Q: What surface of the target, DNA protection during starvation protein 2, does the binder cover?

Target: MNQTAAALTTDAKTAIADALNQCVAETAVTTMLAQNFHWNVKGMGFGPLHDLFQKIYEDHFVAQDDLAERIRALDVHAEGMLAGMLKRSKINEHDGHANDKEMIRIMMEAQETLASTIAGAGQLAADHGDTLTEDLCIARGTEHEKFAWFLRAHLAG

Starting binder: MTPEDAEDYEMFDSFLLVTDPSGPAFQSLSPEYQAQFRGDPERKRREFEALMARRRAVRARRR

The predicted pose of the binder on its target:
Amino acid sequence: MNQTAAALTTDAKTAIADALNQCVAETAVTTMLAQNFHWNVKGMGFGPLHDLFQKIYEDHFVAQDDLAERIRALDVHAEGMLAGMLKRSKINEHDGHANDKEMIRIMMEAQETLASTIAGAGQLAADHGDTLTEDLCIARGTEHEKFAWFLRAHLAG
Amino acid sequence: MTPEDAEDYEMFDSFLLVTDPSGPAFQSLSPEYQAQFRGDPERKRREFEALMARRRAVRARRR
Repeated sequence: MNQTAAALTTDAKTAIADALNQCVAETAVTTMLAQNFHWNVKGMGFGPLHDLFQKIYEDHFVAQDDLAERIRALDVHAEGMLAGMLKRSKINEHDGHANDKEMIRIMMEAQETLASTIAGAGQLAADHGDTLTEDLCIARGTEHEKFAWFLRAHLAG
Repeated sequence: MTPEDAEDYEMFDSFLLVTDPSGPAFQSLSPEYQAQFRGDPERKRREFEALMARRRAVRARRR
């Protein structure tokens, strides 16, 4: 059942890549959201929230490239314009004026949304036998599950 | 332990600092968050270990 990109139809490649472009968009918006929160979180000396937001945006910055490289492996254009990403993204920007609890909640919800978007792309890839895209989406999903867990743990036990 | 696993555990260790009310990490959180926090570090460790087991399984399949 495993298929390489070369074995997929043009229609399958287009559909999968469109789903991945949605993932790229949401990952990019979330990268900047995490960096914004890293800059602006209050009450953090060298606290774990400042470090957590940094680990998130560092992970997500690398992930954008991983996702975009898969889009190119499917022979489809990767969409890199910020305005286009914001239009695609179900995750919203934030101006960074929030307390630590609000930043945690916003980022937790962003991670859950992105996990859902990634899972959808993974299922679509699986339906077409694109196991390389499916595996990438599973790996990304576990990263977003991890970040959501840490954020949720900070809110209340 | 892989470098990826080590990073995950470093993040967990940083989180555990939040469970010490006398520590600077806990004290840096908002008063609203501090008032609500009723951490149970042993339960959180069990949850984290379950999460790590899933993550290790995914990593092993990709090799």

A: A mostly helical patch, with the target's Trp149 and Phe150 among charged residues such as Glu143, Glu145 and Lys146, and Pro48 to one side. The binder meets it mainly through its first and fourth helices. All structures and binding effects here come from computation, not measurement.

Q: What does Leu51→Trp do in the binder's fourth helix?

A: Leu51 rests against the target's Glu145, Lys146 and Trp149. Predicted binding is much weaker, and the mutant cannot be placed reliably on the target. The indole may be too bulky for this space.

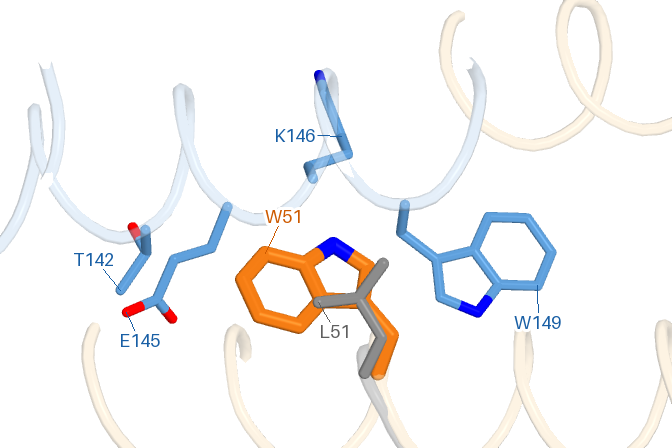
Leu51→Trp near Glu145, Lys146 and Trp149, with the old side chain gray, the new one orange and target residues blue. Here and below, any dashes link polar atoms that lie close in one sampled model; the description keeps to bonds found in a majority of the models.

Q: And Arg62→Trp, at that helix's end?

A: Arg62 touches the target's Ala139. The substitution is expected to reduce affinity. Tryptophan lies against the target's Asp135 instead, and binder Arg55 loses its hydrogen bond to the target's Thr142. An acidic neighbor probably suits arginine better.

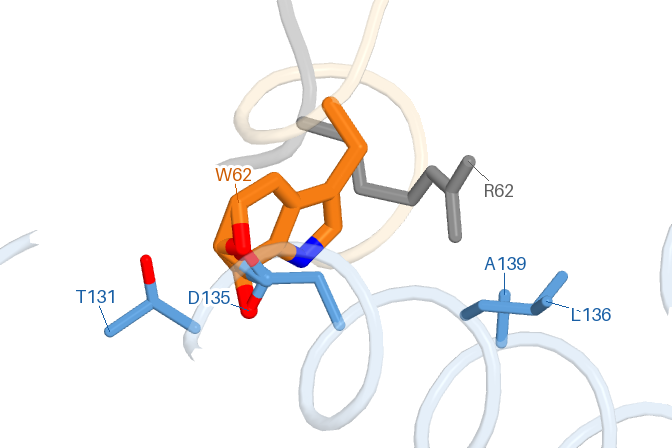
Arg62→Trp near the target's Asp135 and Ala139.

Q: What about Tyr33→Met in the third helix?

A: Tyr33 only grazes the target's His154. Predicted binding is stronger, so this mutant becomes the parent for further substitutions. Methionine nestles among the target's Asp100, Lys101, Ile104 and His154, and binder Glu32 gains a hydrogen bond to the target's Asn99. A flexible chain seems to fit where a rigid ring does not.

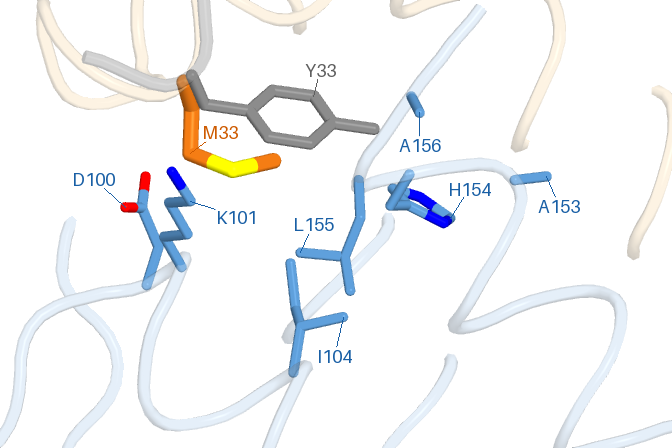
Tyr33→Met with the target's Asp100, Lys101, Ile104 and His154.

Q: How do Ser14→Arg and Ala25→Lys fare together?

A: Ser14, in the first helix, brushes the target's Pro48, while Ala25, in the second, sits against it. The pair is expected to reduce affinity sharply. Arg14 forms a salt bridge with the target's Asp51, but Lys25 finds no lasting partner, and binder Phe15 leaves the target's Phe150. Lost nonpolar contact may outweigh the bridge, though neither substitution can be blamed individually.

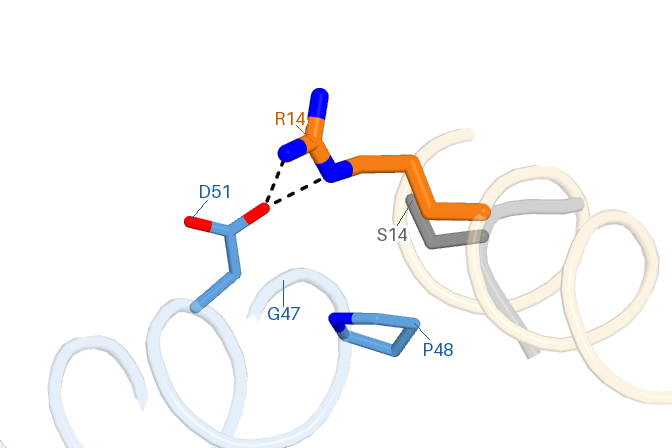
Ser14→Arg beside the target's Pro48 and Asp51.

Q: What happens with Ser30→Glu, in the loop before the third helix?

A: Ser30 hydrogen-bonds to the target's Asp100 through both backbone and side chain. Predicted binding is weaker. Glutamate holds no stable contact, and binder Glu32 lets go of the target's Asn99. The serine's bonds probably anchor this loop.

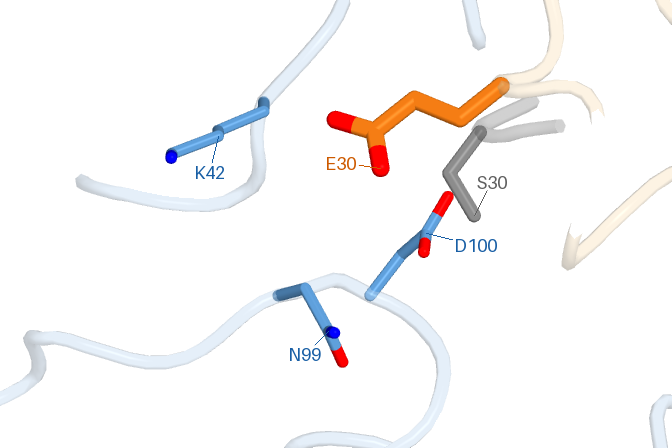
Ser30→Glu near the target's Asn99 and Asp100.

Q: And Phe12→Trp with Leu51→Arg?

A: Phe12, in the first helix, touches the target's Trp149 and Phe150; Leu51 touches its Glu145, Lys146 and Trp149. This mutant has far weaker predicted binding. Of those partners, each new residue keeps only Trp149, and binder Arg54 loses its salt bridge to Glu145. Either substitution could be disturbing the fit.

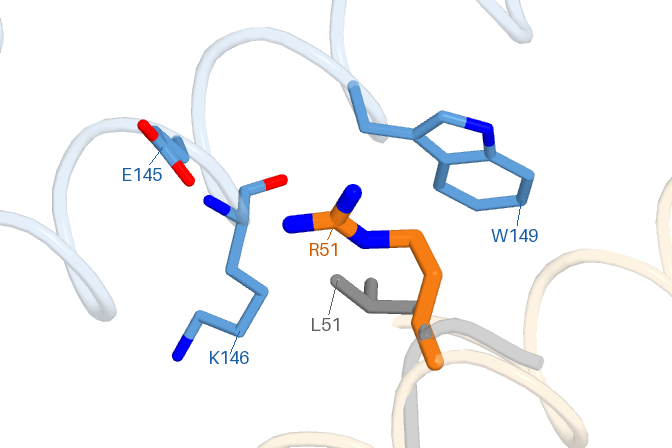
Leu51→Arg beside the target's Glu145, Lys146 and Trp149.

Q: What does Leu51→Trp do now that the parent carries Met33?

A: Leu51 has the same three target neighbors. Predicted binding is again much weaker, with no trustworthy arrangement of the complex. Met33 apparently cannot offset a poor fit here.

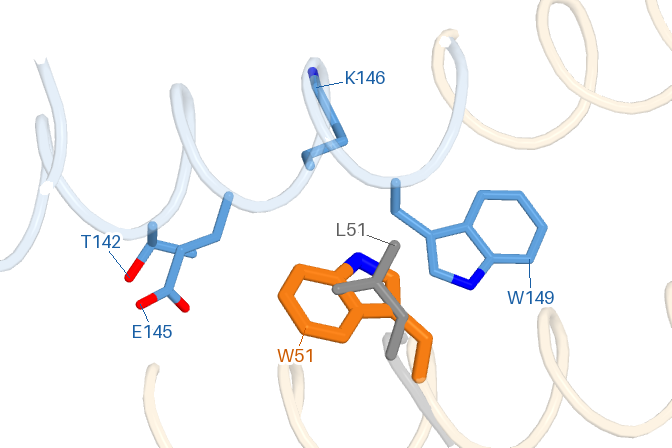
Leu51→Trp with the target's Thr142, Glu145, Lys146 and Trp149.

Q: What about Phe48→Leu and Arg55→Leu, both in the fourth helix?

A: Phe48 meets the target's Trp149 and Phe150. Arg55 hydrogen-bonds to the target's Thr142 backbone and pairs with Glu143, but lies against the similarly charged Lys146. A large reduction in affinity is expected. Both leucines keep the same neighbors, but Leu48 offers less surface and Leu55 makes no polar bonds. Binder Ser30 also loses its hold on the target's Asp100. Any of these could contribute.

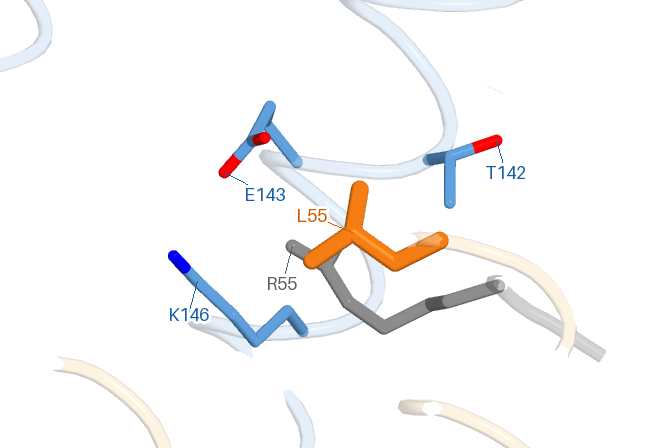
Arg55→Leu with the target's Thr142, Glu143 and Lys146.

Q: And Ser14→Tyr with Arg43→Tyr?

A: Ser14 skims the target's Pro48, and Arg43, in the fourth helix, hydrogen-bonds to the target's Gly157 backbone. Predicted binding is far weaker. The modelled placement is too uncertain for contacts to explain why, or which tyrosine matters.

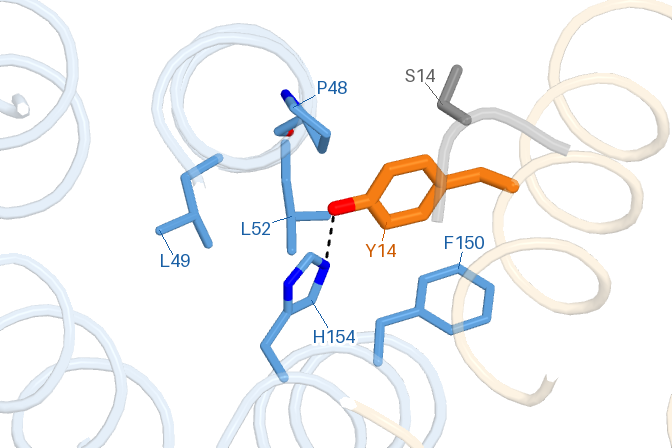
Ser14→Tyr near the target's Pro48, Leu49 and Leu52.

Q: How does Ser30→Ala compare with the parent?

A: It removes the hydroxyl that bonds to the target's Asp100, and is expected to reduce affinity. Alanine makes only faint contact there, and binder Met33 slips from the target's Lys101. Smallness alone seems insufficient.

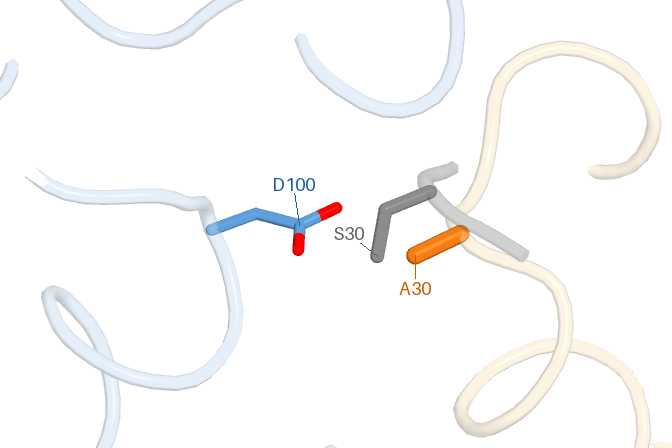
Ser30→Ala beside the target's Asp100.

Q: What of Ser30→Asn with Leu51→Ile?

A: Ser30 holds the target's Asp100, while Leu51 spans its Glu145, Lys146 and Trp149. Together they give much weaker predicted binding. Asparagine loses the Asp100 bonds and just brushes the target's Met44; isoleucine, branched nearer the backbone, misses Glu145. Both positions may need a precise shape, but their effects cannot be separated.

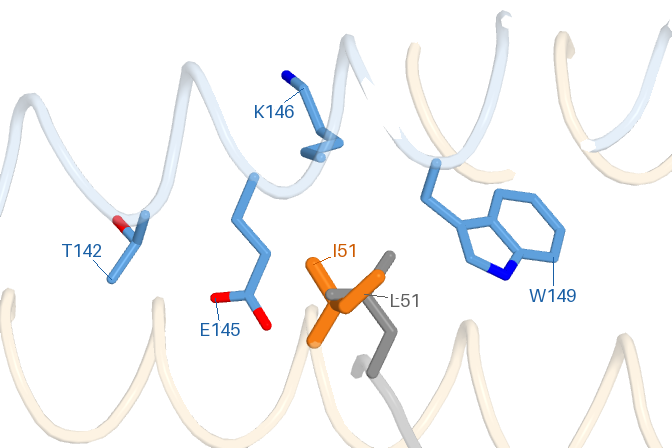
Leu51→Ile near the target's Glu145, Lys146 and Trp149.

Q: And Ala25→Ser with Glu32→Tyr?

A: Ala25 rests on the target's Pro48. Glu32, in the third helix, hydrogen-bonds to the target's Asn99 and forms a salt bridge with Lys101. The combination is expected to reduce affinity greatly. Serine scarcely reaches Pro48, and tyrosine leans on Lys101 without either polar bond. Losing the charge pair is one plausible cause, and the looser Pro48 contact another.

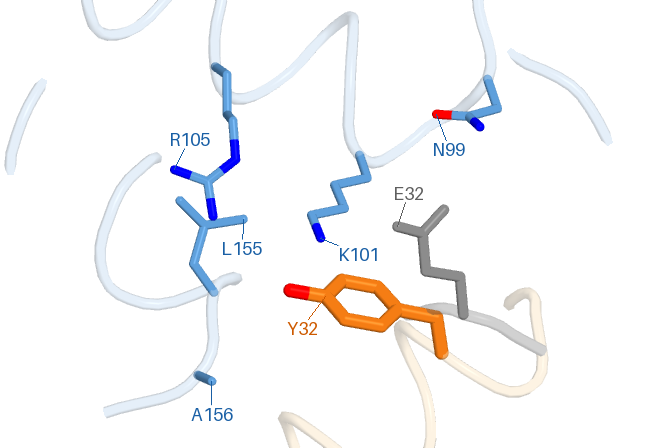
Ala25→Ser's partner substitution, Glu32→Tyr, beside the target's Asn99 and Lys101.

Q: What does Arg55→Gln do?

A: Arg55 bonds to the target's Thr142 and Glu143 while sitting close to the positive Lys146. Predicted binding is stronger, and this mutant becomes the parent. Glutamine hydrogen-bonds to Thr142 and Glu143, and binder Asp8 settles against Lys146. The amide likely relieves repulsion while keeping polar bonds that leucine cannot make.

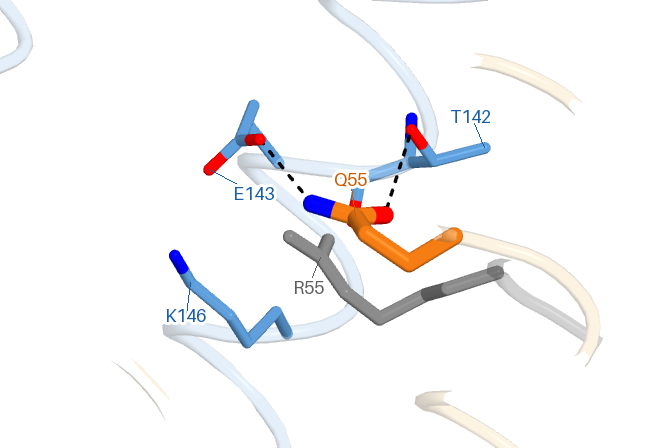
Arg55→Gln with the target's Thr142, Glu143 and Lys146.

Q: What about Lys44→Phe with Val58→Ile, both in the fourth helix?

A: Lys44 lies against the target's Trp149 and Ala153, and Val58 against its Ile138 and Ala139. The pair is expected to enhance affinity, and both pass into the parent. Phe44 keeps the lysine's partners and adds the target's Ala156, whose backbone now bonds to that of binder Arg38. Ile58 only lightly touches the target's Ile138 and Thr142. A ring plausibly suits the nonpolar patch around Trp149, but neither substitution appears alone, so the credit stays with the pair.

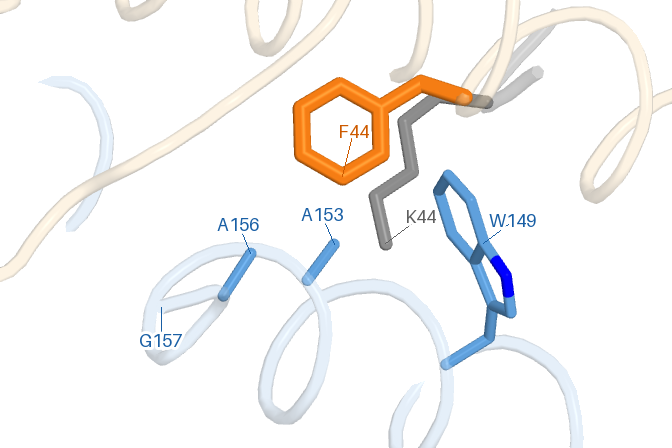
Lys44→Phe with the target's Trp149, Ala153 and Ala156.

Q: And Ser30→Asp on this parent?

A: Ser30 still bonds to the target's Asp100. Predicted binding becomes much weaker. Aspartate puts one negative charge beside another, and binder Leu29 loses the target's Leu49. Repulsion probably compounds the loss of hydrogen bonds common to all the Ser30 replacements.

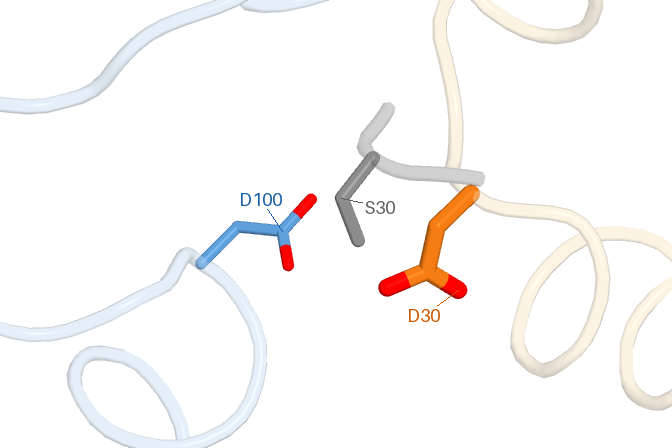
Ser30→Asp next to the target's Asp100.

Q: What does Glu7→Arg do in the first helix?

A: Glu7 has only a glancing contact with the target's Lys55. Predicted binding is essentially unchanged, so the parent stays. Arginine forms salt bridges with the target's Asp59 and Glu143 but also approaches Lys146, and these effects may cancel.

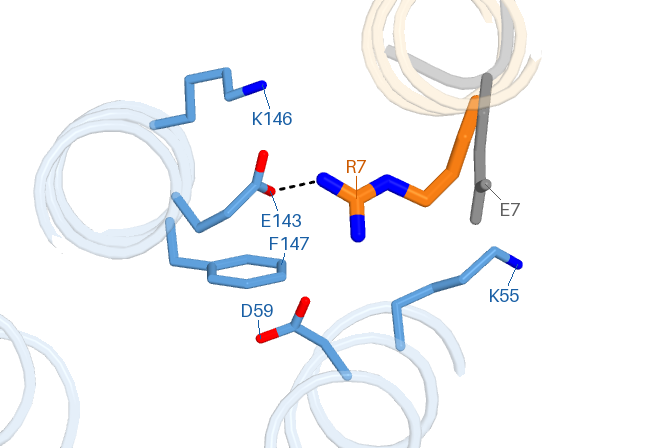
Glu7→Arg near the target's Lys55, Asp59, Glu143 and Lys146.

Q: Which design is best overall?

A: The one carrying Tyr33→Met, Lys44→Phe, Arg55→Gln and Val58→Ile. Its predicted binding is far stronger than the starting binder's, and its interface is modelled with confidence.

Final binder: MTPEDAEDYEMFDSFLLVTDPSGPAFQSLSPEMQAQFRGDPERFRREFEALMARQRAIRARRR

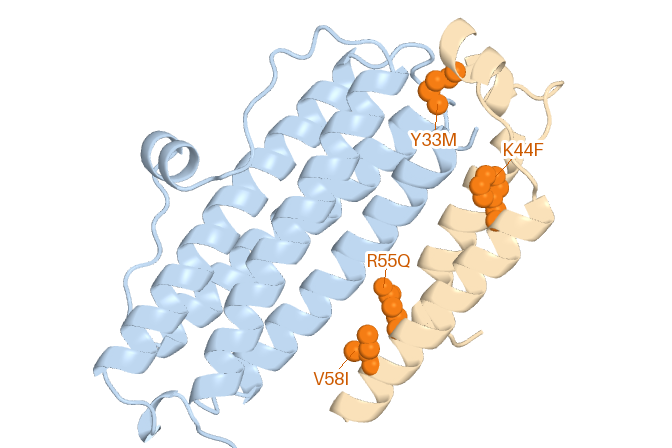
The final complex, with the target pale blue, the binder pale orange and side chains that differ from the start as orange spheres.

Q: What does this target want from a binder?

A: The predictions favor nonpolar cover over the target's Trp149 and Phe150, supplied by the binder's Met11, Phe12, Phe15, Phe44, Phe48 and Leu51. They also favor flexible Met33 near the target's Ile104 and His154, and keeping small, nonpolar Ala25 against its Pro48.

Around that core, they favor matched polar groups: binder Ser30 for the target's Asp100, Glu32 for its Asn99 and Lys101, neutral Gln55 beside its Thr142 and Lys146, and Arg62 for its Asp135.

They disfavor tryptophan at binder positions 51 and 62, and replacing Ser30, especially with aspartate. Evidence from paired substitutions is less certain, and a new salt bridge alone does not ensure stronger predicted binding.